The target is a nitrous oxide reduction protein from Bacillales.

Target sequence: MKQLHVAFIAACAIFLGACSNDTYEPREIQAETDICAICNMSITHVDYAAQSVLKNGDTIVFDDMGCLMAYREEHGDENIGASYIRDFESNAWLNIQDASYVYDSEHWTPMNYGVLAFANEEAAQAFIDETSGELLAYTDLTTFNWGVHEH

Starting binder sequence: DRRVEEAVEELFNYLVREGAEEFPEFVRRVAERYGFSSEQLKELIKGFRKALRENGLMEKYSSAFRKFEVIVRAFRREAMAREAAQ

The predicted pose of the binder on its target:
Amino acid sequence: MKQLHVAFIAACAIFLGACSNDTYEPREIQAETDICAICNMSITHVDYAAQSVLKNGDTIVFDDMGCLMAYREEHGDENIGASYIRDFESNAWLNIQDASYVYDSEHWTPMNYGVLAFANEEAAQAFIDETSGELLAYTDLTTFNWGVHEH
Amino acid sequence: DRRVEEAVEELFNYLVREGAEEFPEFVRRVAERYGFSSEQLKELIKGFRKALRENGLMEKYSSAFRKFEVIVRAFRREAMAREAAQ
Repeated sequence: MKQLHVAFIAACAIFLGACSNDTYEPREIQAETDICAICNMSITHVDYAAQSVLKNGDTIVFDDMGCLMAYREEHGDENIGASYIRDFESNAWLNIQDASYVYDSEHWTPMNYGVLAFANEEAAQAFIDETSGELLAYTDLTTFNWGVHEH
Repeated sequence: DRRVEEAVEELFNYLVREGAEEFPEFVRRVAERYGFSSEQLKELIKGFRKALRENGLMEKYSSAFRKFEVIVRAFRREAMAREAAQ
């Protein structure tokens, strides 16, 4: 009876997962068409953009990392399958949890948050050594003081 | 630095007149021709960013600026290596 209840719960969890895409592929962001979910303005800086692929397969787009983090703070991540940010150097999509970050208020970003993403810690540190900034991991961003940005 | 200012103007004029498509290759040619020190390359990045911002062009050319910065930082790493060997 306990074994049957565990199997039923596991079957329900699998069934609930069937409504989600098991792979959450990032999509191309369309300049001047896609709308940032936080500032409600067209994305114009696609090379700095971020996106969240929802569990239902829909995509939410953002001007930069700060807008993505603001959205997650407001709505939580329960319905998010994966989130991506452009690599500053290669422009490849990086999963936000695997990327390394550099913060400096002097680094240009569309919404002036000053956070740039890199494929790994070594690339981020090399960028800091050549320029400036503070090395951050994704977990640092979840408690980072992003300030208040009105669109 | 007068030479850095000349390079900024050259890059800016090219980008505005010729557009972004071949701009990265032009950036490489400018960096090679001028042979800047690591400090001058840092000044080049700051000067070009300032030129775009002051002319209200950063939004239009943000992708071109990003590629420019990546390329110039590679040249700066080489310059730093040469300077350290001296």

All structures here are predictions, and every effect on binding is computed from them rather than measured.

The first variant is Arg66Ile/Arg77Leu, in binder helix 4. Arg66 forms a salt bridge with target Asp47, hydrogen-bonds to the Phe88 backbone and packs against Phe88 and Asn91, while Arg77 pairs with target Glu130. By the model's reckoning, this variant is a weaker binder than the starting design. It has no reliable docked position. Hydrocarbon side chains can neither pair with carboxylates nor donate hydrogen bonds, which probably explains the loss, though either substitution could be responsible.

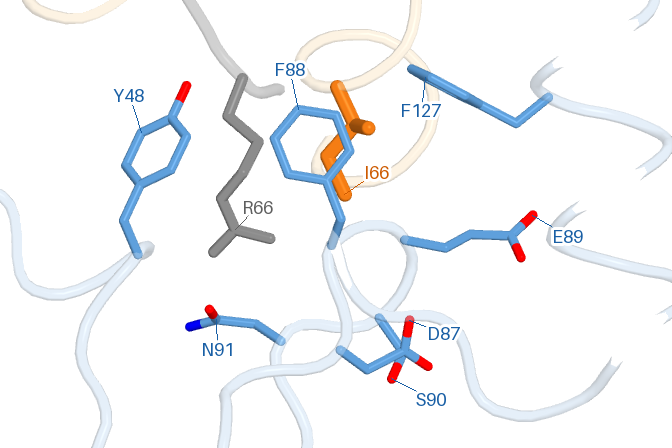
Arg66Ile near target Phe88 and Asn91, with the old side chain in gray, the new one in orange and target residues in blue. Only one of the repeated predictions is pictured each time, with dashes for its possible hydrogen bonds; the text follows the consensus of the predictions, so the two can differ.

The starting sequence remains the working design, to which Arg73Lys/Arg76Ala is applied. In helix 4, Arg73 lies against target Phe127, Glu130 and Thr131, and Arg76 hydrogen-bonds to the Glu130 backbone. Modeling suggests that the binder loses affinity. Its placement becomes uncertain. Lysine conserves the charge at 73, whereas alanine removes both charge and hydrogen bonding at 76, making it the likelier cause.

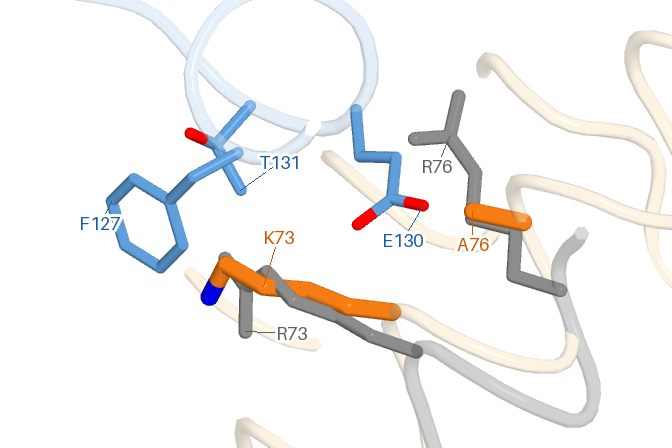
Arg73Lys/Arg76Ala beside target Phe127, Glu130 and Thr131.

Arg53Pro/Arg73Lys combines the same lysine with a change in binder helix 3, where Arg53 rests on target Trp108. The complex is predicted to form about as readily, and the working design is unchanged. Pro53 makes no lasting contact, while Lys73 still reaches target Phe127 and Glu130. A long, positive side chain appears sufficient at 73, which adds to the suspicion against Arg76Ala in the previous variant.

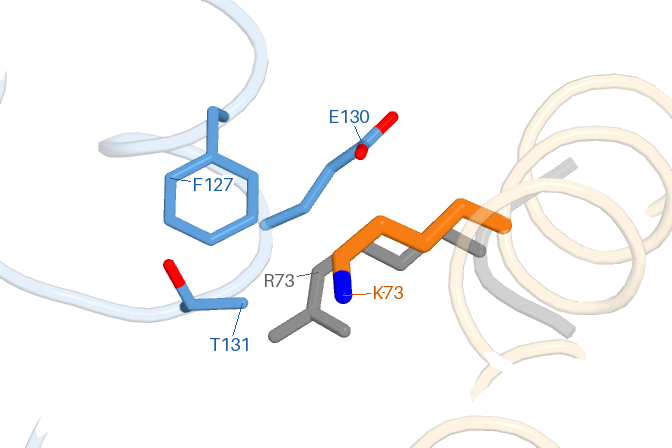
Arg73Lys with target Phe127, Glu130 and Thr131.

Arg73Tyr changes only the binder arginine that meets target Phe127, Glu130 and Thr131. The computed consequence is weakened binding. No convincing complex emerges. An aromatic ring might seem a natural partner for Phe127, but it is rigid and uncharged, and the acidic surroundings probably suit a flexible cation better.

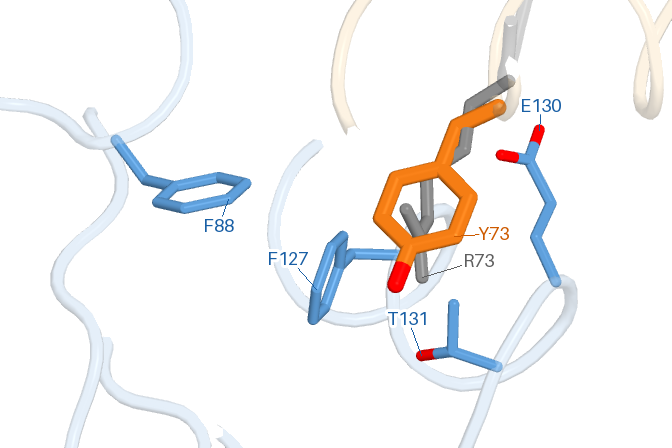
Arg73Tyr among target Phe88, Phe127, Glu130 and Thr131.

Arg73Glu/Arg76Tyr again replaces the two helix 4 arginines that touch target Glu130, one by packing and the other through a backbone hydrogen bond. In the presence of these substitutions, predicted binding appears diminished. The binder cannot be placed with confidence. Two positive charges are removed and a negative one added near target Asp129 and Glu130, so poorer charge complementarity is a plausible cause.

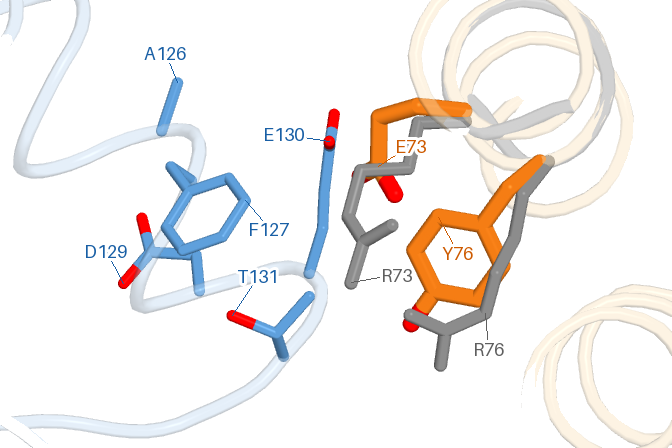
Arg73Glu/Arg76Tyr laid onto the earlier design's pose, near target Phe127, Asp129 and Glu130.

In Lys46Arg/Met58Gln, the residues replaced are a helix 3 lysine with no consistent target contact and a loop methionine that leans on target Trp108. The pair is worth a look because it improves predicted binding, and it becomes the working design.

Gln58 stays against Trp108. Arg46 hydrogen-bonds to the backbone of target Glu130 and Thr131, perhaps because its broad guanidinium group can span neighboring carbonyls more easily than lysine's amine. More of helix 3 joins in, with binder Lys42 and Ile45 touching Glu130 and Arg49 hydrogen-bonding to target His107. Helix 4 gives up some contacts, including the Arg76 backbone bond. The gain belongs to the two substitutions jointly.

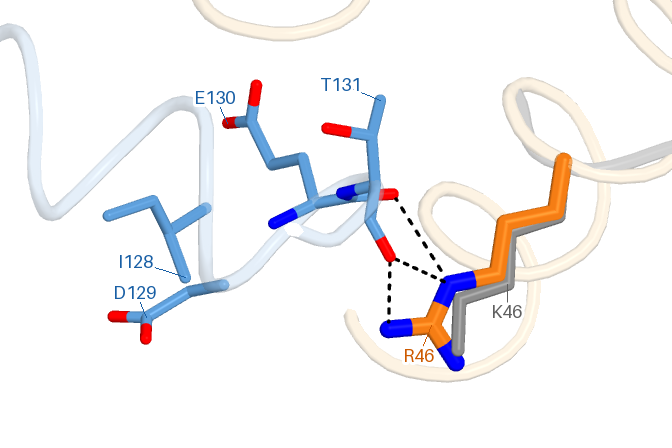
Lys46Arg near target Asp129, Glu130 and Thr131, with the old binder laid onto the new pose.

Arg53Tyr/Ser63Lys is made on this new background, where Arg53 in helix 3 forms a salt bridge with target Glu106 and Ser63 in helix 4 hydrogen-bonds to target Asp47. The model rates the variant a far weaker binder than the working design. It finds no dependable binding arrangement. Tyrosine forfeits the salt bridge, and lysine, although opposite in charge to Asp47, may be too long for a site that fits serine. The two effects cannot be separated.

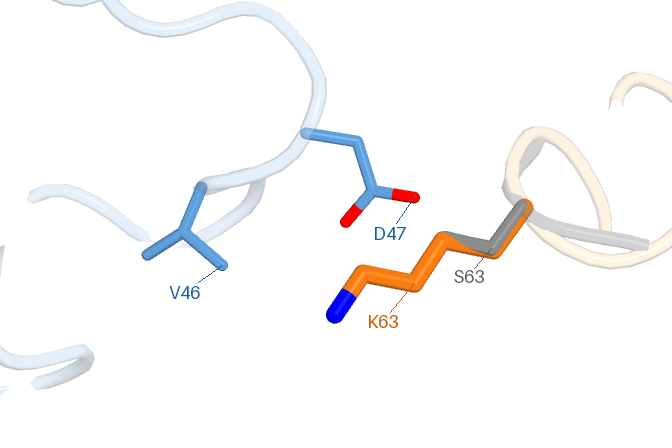
Ser63Lys laid onto the earlier design's pose, beside target Val46 and Asp47.

Arg46Ser shortens the helix 3 side chain that bonds to the backbone of target Glu130 and Thr131. According to the modeling, the binder loses affinity. Ser46 makes no steady contact, and binder Lys42, Ile45 and Arg49 lose the interactions they had gained, while Arg73, Arg76 and Arg77 recover those of the starting design. Because Gln58 is still present, this reversal suggests that Arg46 is what draws helix 3 onto the target.

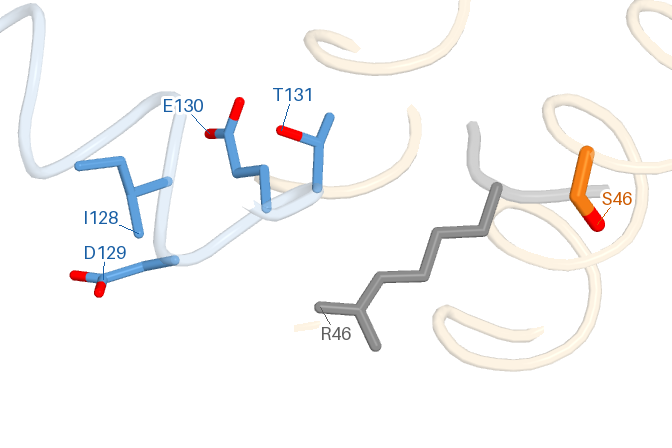
Arg46Ser next to target Asp129, Glu130 and Thr131.

Arg46Glu/Arg49Gly replaces that same backbone-binding arginine along with Arg49, a turn further along helix 3, which hydrogen-bonds to target His107 and Ser132. The complex is expected to form far less readily. No well-defined pose remains. Glutamate cannot donate hydrogen bonds to carbonyls and is likely repelled by target Asp129 and Glu130, while glycine offers no side chain and tends to destabilize helices. Both may contribute.

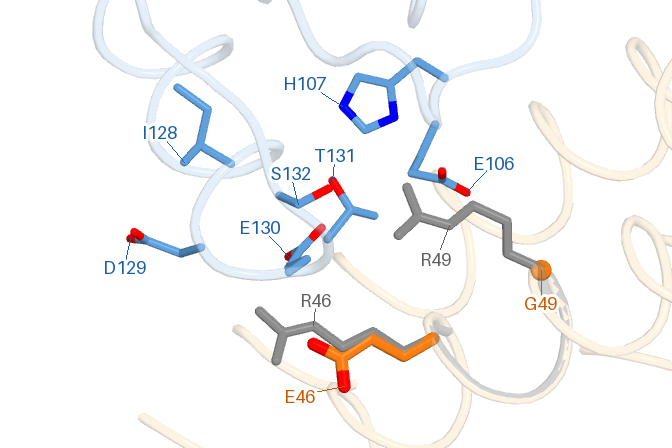
Arg46Glu/Arg49Gly laid onto the earlier design's pose, near target His107, Glu130, Thr131 and Ser132.

Glu59Leu/Arg73Ala alters a binder loop and helix 4. Glu59 hydrogen-bonds to target His45 and touches Trp108, while Arg73 now forms salt bridges with target Glu89 and Glu130 and lies against Phe127. The predicted consequence is greatly weakened binding. The docking is again unreliable. Losing the charge at 73 fits the earlier results with tyrosine and glutamate, but leucine also removes a polar contact and may share the responsibility.

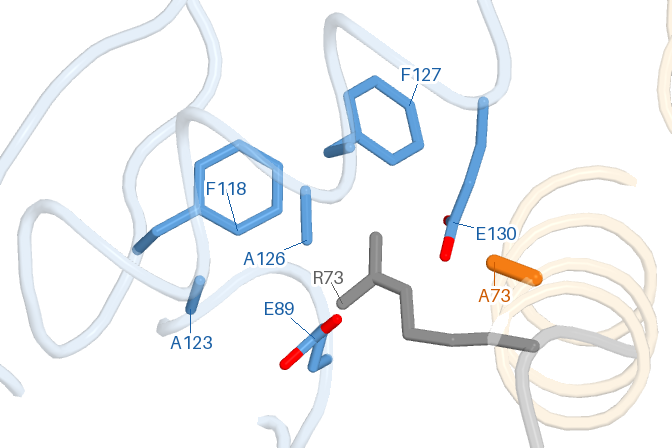
Arg73Ala with target Glu89, Phe127 and Glu130.

Glu69Ser replaces a helix 4 glutamate that packs against target Phe127, with its carboxylate close to that of target Glu130. With this substitution, modeled binding appears greatly enhanced, and Ser69 enters the working design. The serine only grazes target Phe88 and Phe127, so the benefit most likely comes from relieving repulsion between like charges. A residue can sit in the interface and still cost more than it contributes.

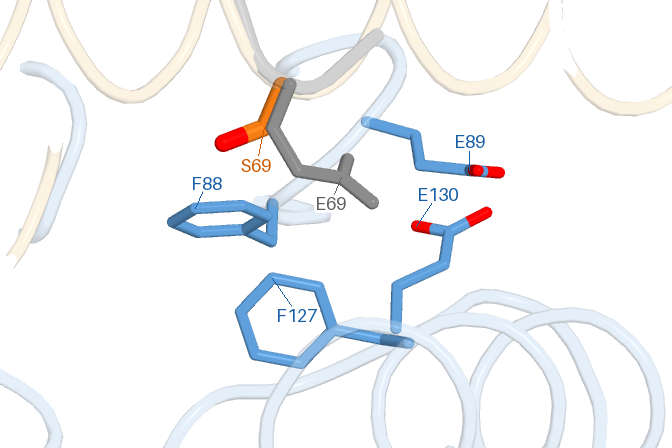
Glu69Ser among target Phe88, Glu89, Phe127 and Glu130.

Phe26Tyr adds a hydroxyl to a residue of binder helix 2 that has no persistent contact with the target. The substitution merits attention because it impairs predicted binding. Tyr26 does not engage the target either, so the contacts offer no explanation. An indirect effect on the binder's own packing is possible.

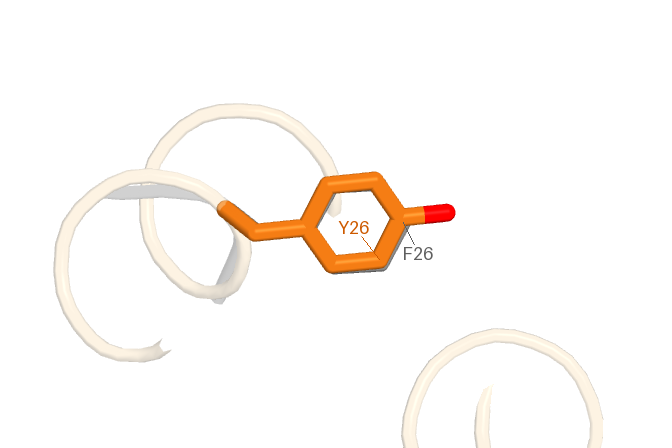
Phe26Tyr, with no target residue close enough to be drawn.

Arg66Gln changes the helix 4 residue that pairs with target Asp47, bonds to the Phe88 backbone and packs against Phe88 and Asn91. By the model's estimate, this variant is a much weaker binder than the working design. Gln66 preserves both kinds of interaction with Phe88 but loses the Asp47 salt bridge and the Asn91 contact. Hydrogen bonding alone thus seems insufficient here: arginine's charge and reach appear to matter, consistent with the earlier variant containing Ile66.

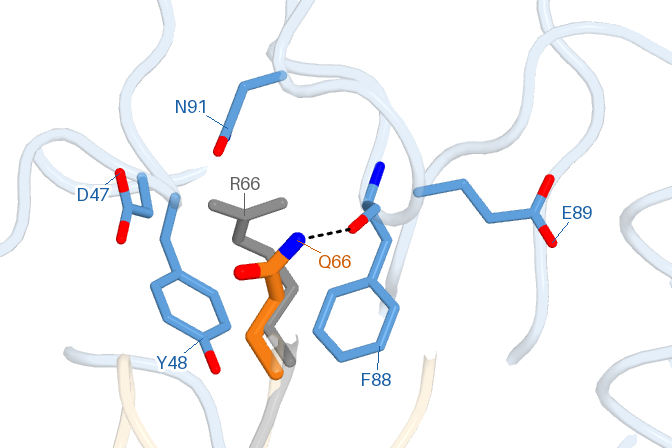
Arg66Gln with target Asp47, Phe88 and Asn91.

Glu59Thr/Ser69Asn replaces the loop glutamate, which hydrogen-bonds to target His45 and rests on His45 and Trp108, and the helix 4 serine that brushes target Phe88 and Phe127. Modeling indicates that the binder loses much of its affinity. Thr59 retains only the Trp108 contact, Asn69 meets Phe88, and binder Arg46 loses a hydrogen bond to the backbone of target Asp129. The short, branched threonine may fit the loop poorly, or asparagine may shift the helices, but neither is tested alone.

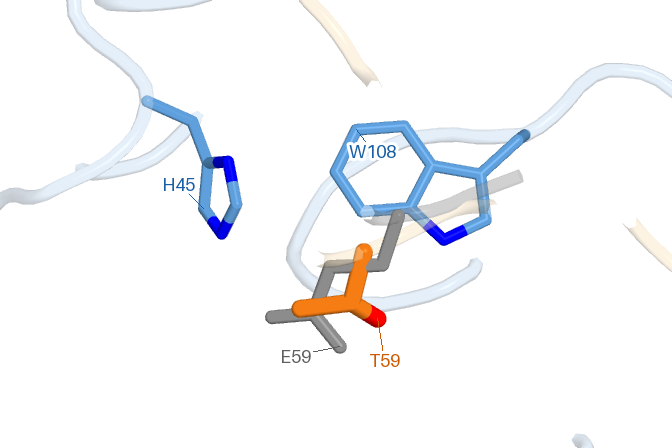
Glu59Thr beside target His45 and Trp108.

Glu22Asn/Ser69Tyr changes a binder loop residue with no regular target contact, together with the same serine at the edge of target Phe88 and Phe127. The complex is predicted to form far more readily, and both substitutions join the working design.

Tyr69 packs against Phe88, Phe127 and Glu130 and hydrogen-bonds to Glu130. Its ring seems to fill space that serine left open, and its hydroxyl makes a partner of the carboxylate that probably repelled the original glutamate. Binder Arg49 gains contact with target Thr131, while Arg53 loses its salt bridge to Glu106 and Arg73 its packing on Glu130. Asn22 still makes no contact, so tyrosine is the likelier source of the gain, although removing a negative charge at 22 could also help.

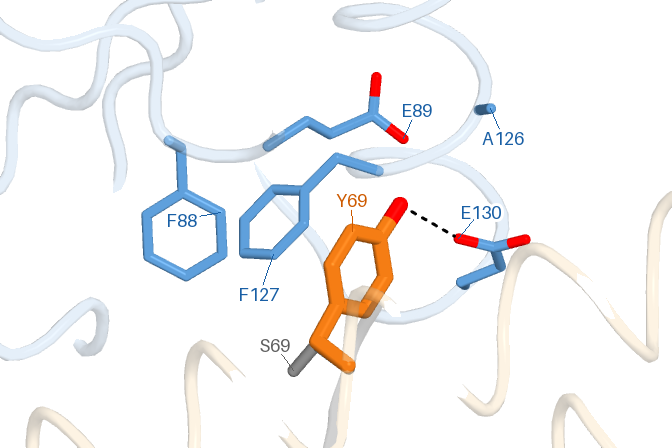
Ser69Tyr among target Phe88, Phe127 and Glu130.

Arg76Glu reverses the charge of a helix 4 residue that now forms salt bridges with target Asp129 and Glu130. The computed consequence is sharply weakened binding. Glu76 places a negative charge close to Glu130, and binder Arg73 loses its hold on target Glu89. The Arg53 salt bridge to target Glu106 returns but evidently does not compensate. Turning attraction into repulsion is the probable cause, echoing the lesson of Glu69.

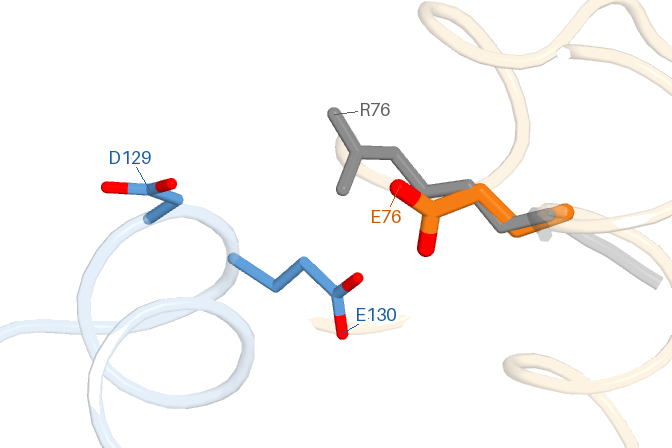
Arg76Glu facing target Asp129 and Glu130.

Glu59His changes the binder loop residue that, in this working design, packs against target His45 and Trp108. In its presence, predicted binding appears essentially unaffected, and Glu59 is retained. His59 touches only Trp108, and binder Arg77 gains a salt bridge to target Glu122. Neither a negative charge at 59 nor its His45 contact seems essential on this background, which cautions against blaming that contact alone for the losses in the Leu59 and Thr59 variants.

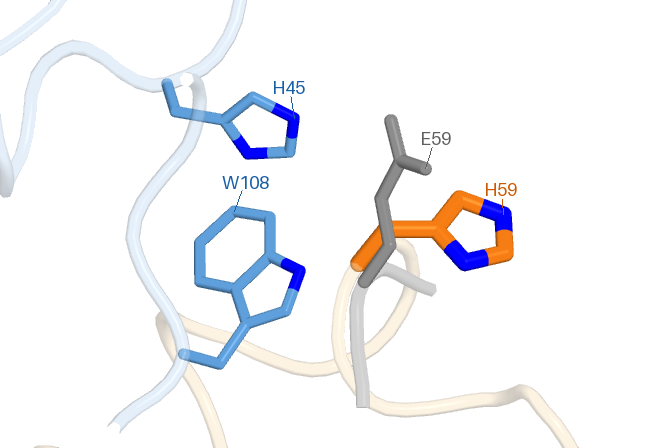
Glu59His beside target His45 and Trp108.

The best design overall carries Glu22Asn/Lys46Arg/Met58Gln/Glu69Tyr. It is predicted to bind far better than the starting design, with a confidently modeled interface.

Final binder sequence: DRRVEEAVEELFNYLVREGAENFPEFVRRVAERYGFSSEQLKELIRGFRKALRENGLQEKYSSAFRKFYVIVRAFRREAMAREAAQ

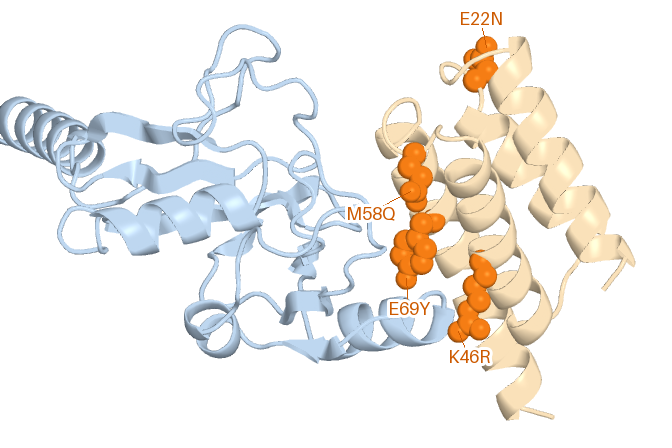
The final complex, with the target in pale blue, the binder in pale orange and side chains that differ from the start as orange spheres.

The predictions favor a binder that brings long, positive side chains to the target's acidic residues. Arginine at binder position 66 pairs with Asp47 and bonds to the Phe88 backbone, arginine at 46 holds the backbone around Asp129 and Glu130, and arginine at 76 pairs with those two carboxylates. Position 73, which faces target Glu89 in the final design, also favors a cation, with lysine tolerated in one early variant. At 69, the best design places an uncharged aromatic ring against target Phe88 and Phe127, with a hydroxyl for Glu130.

Supporting contacts, not tested singly, come from binder Lys42 and Ile45 at target Asp129 and Glu130, Arg49 at His107, Gln58 at Trp108, and the small polar Ser62 and Ser63 at His45 and Asp47. Position 59 accepts glutamate or histidine against Trp108. The predictions disfavor acidic side chains near target Asp129 and Glu130, short or neutral replacements for the key arginines, and even the small change from phenylalanine to tyrosine at binder position 26, away from the interface.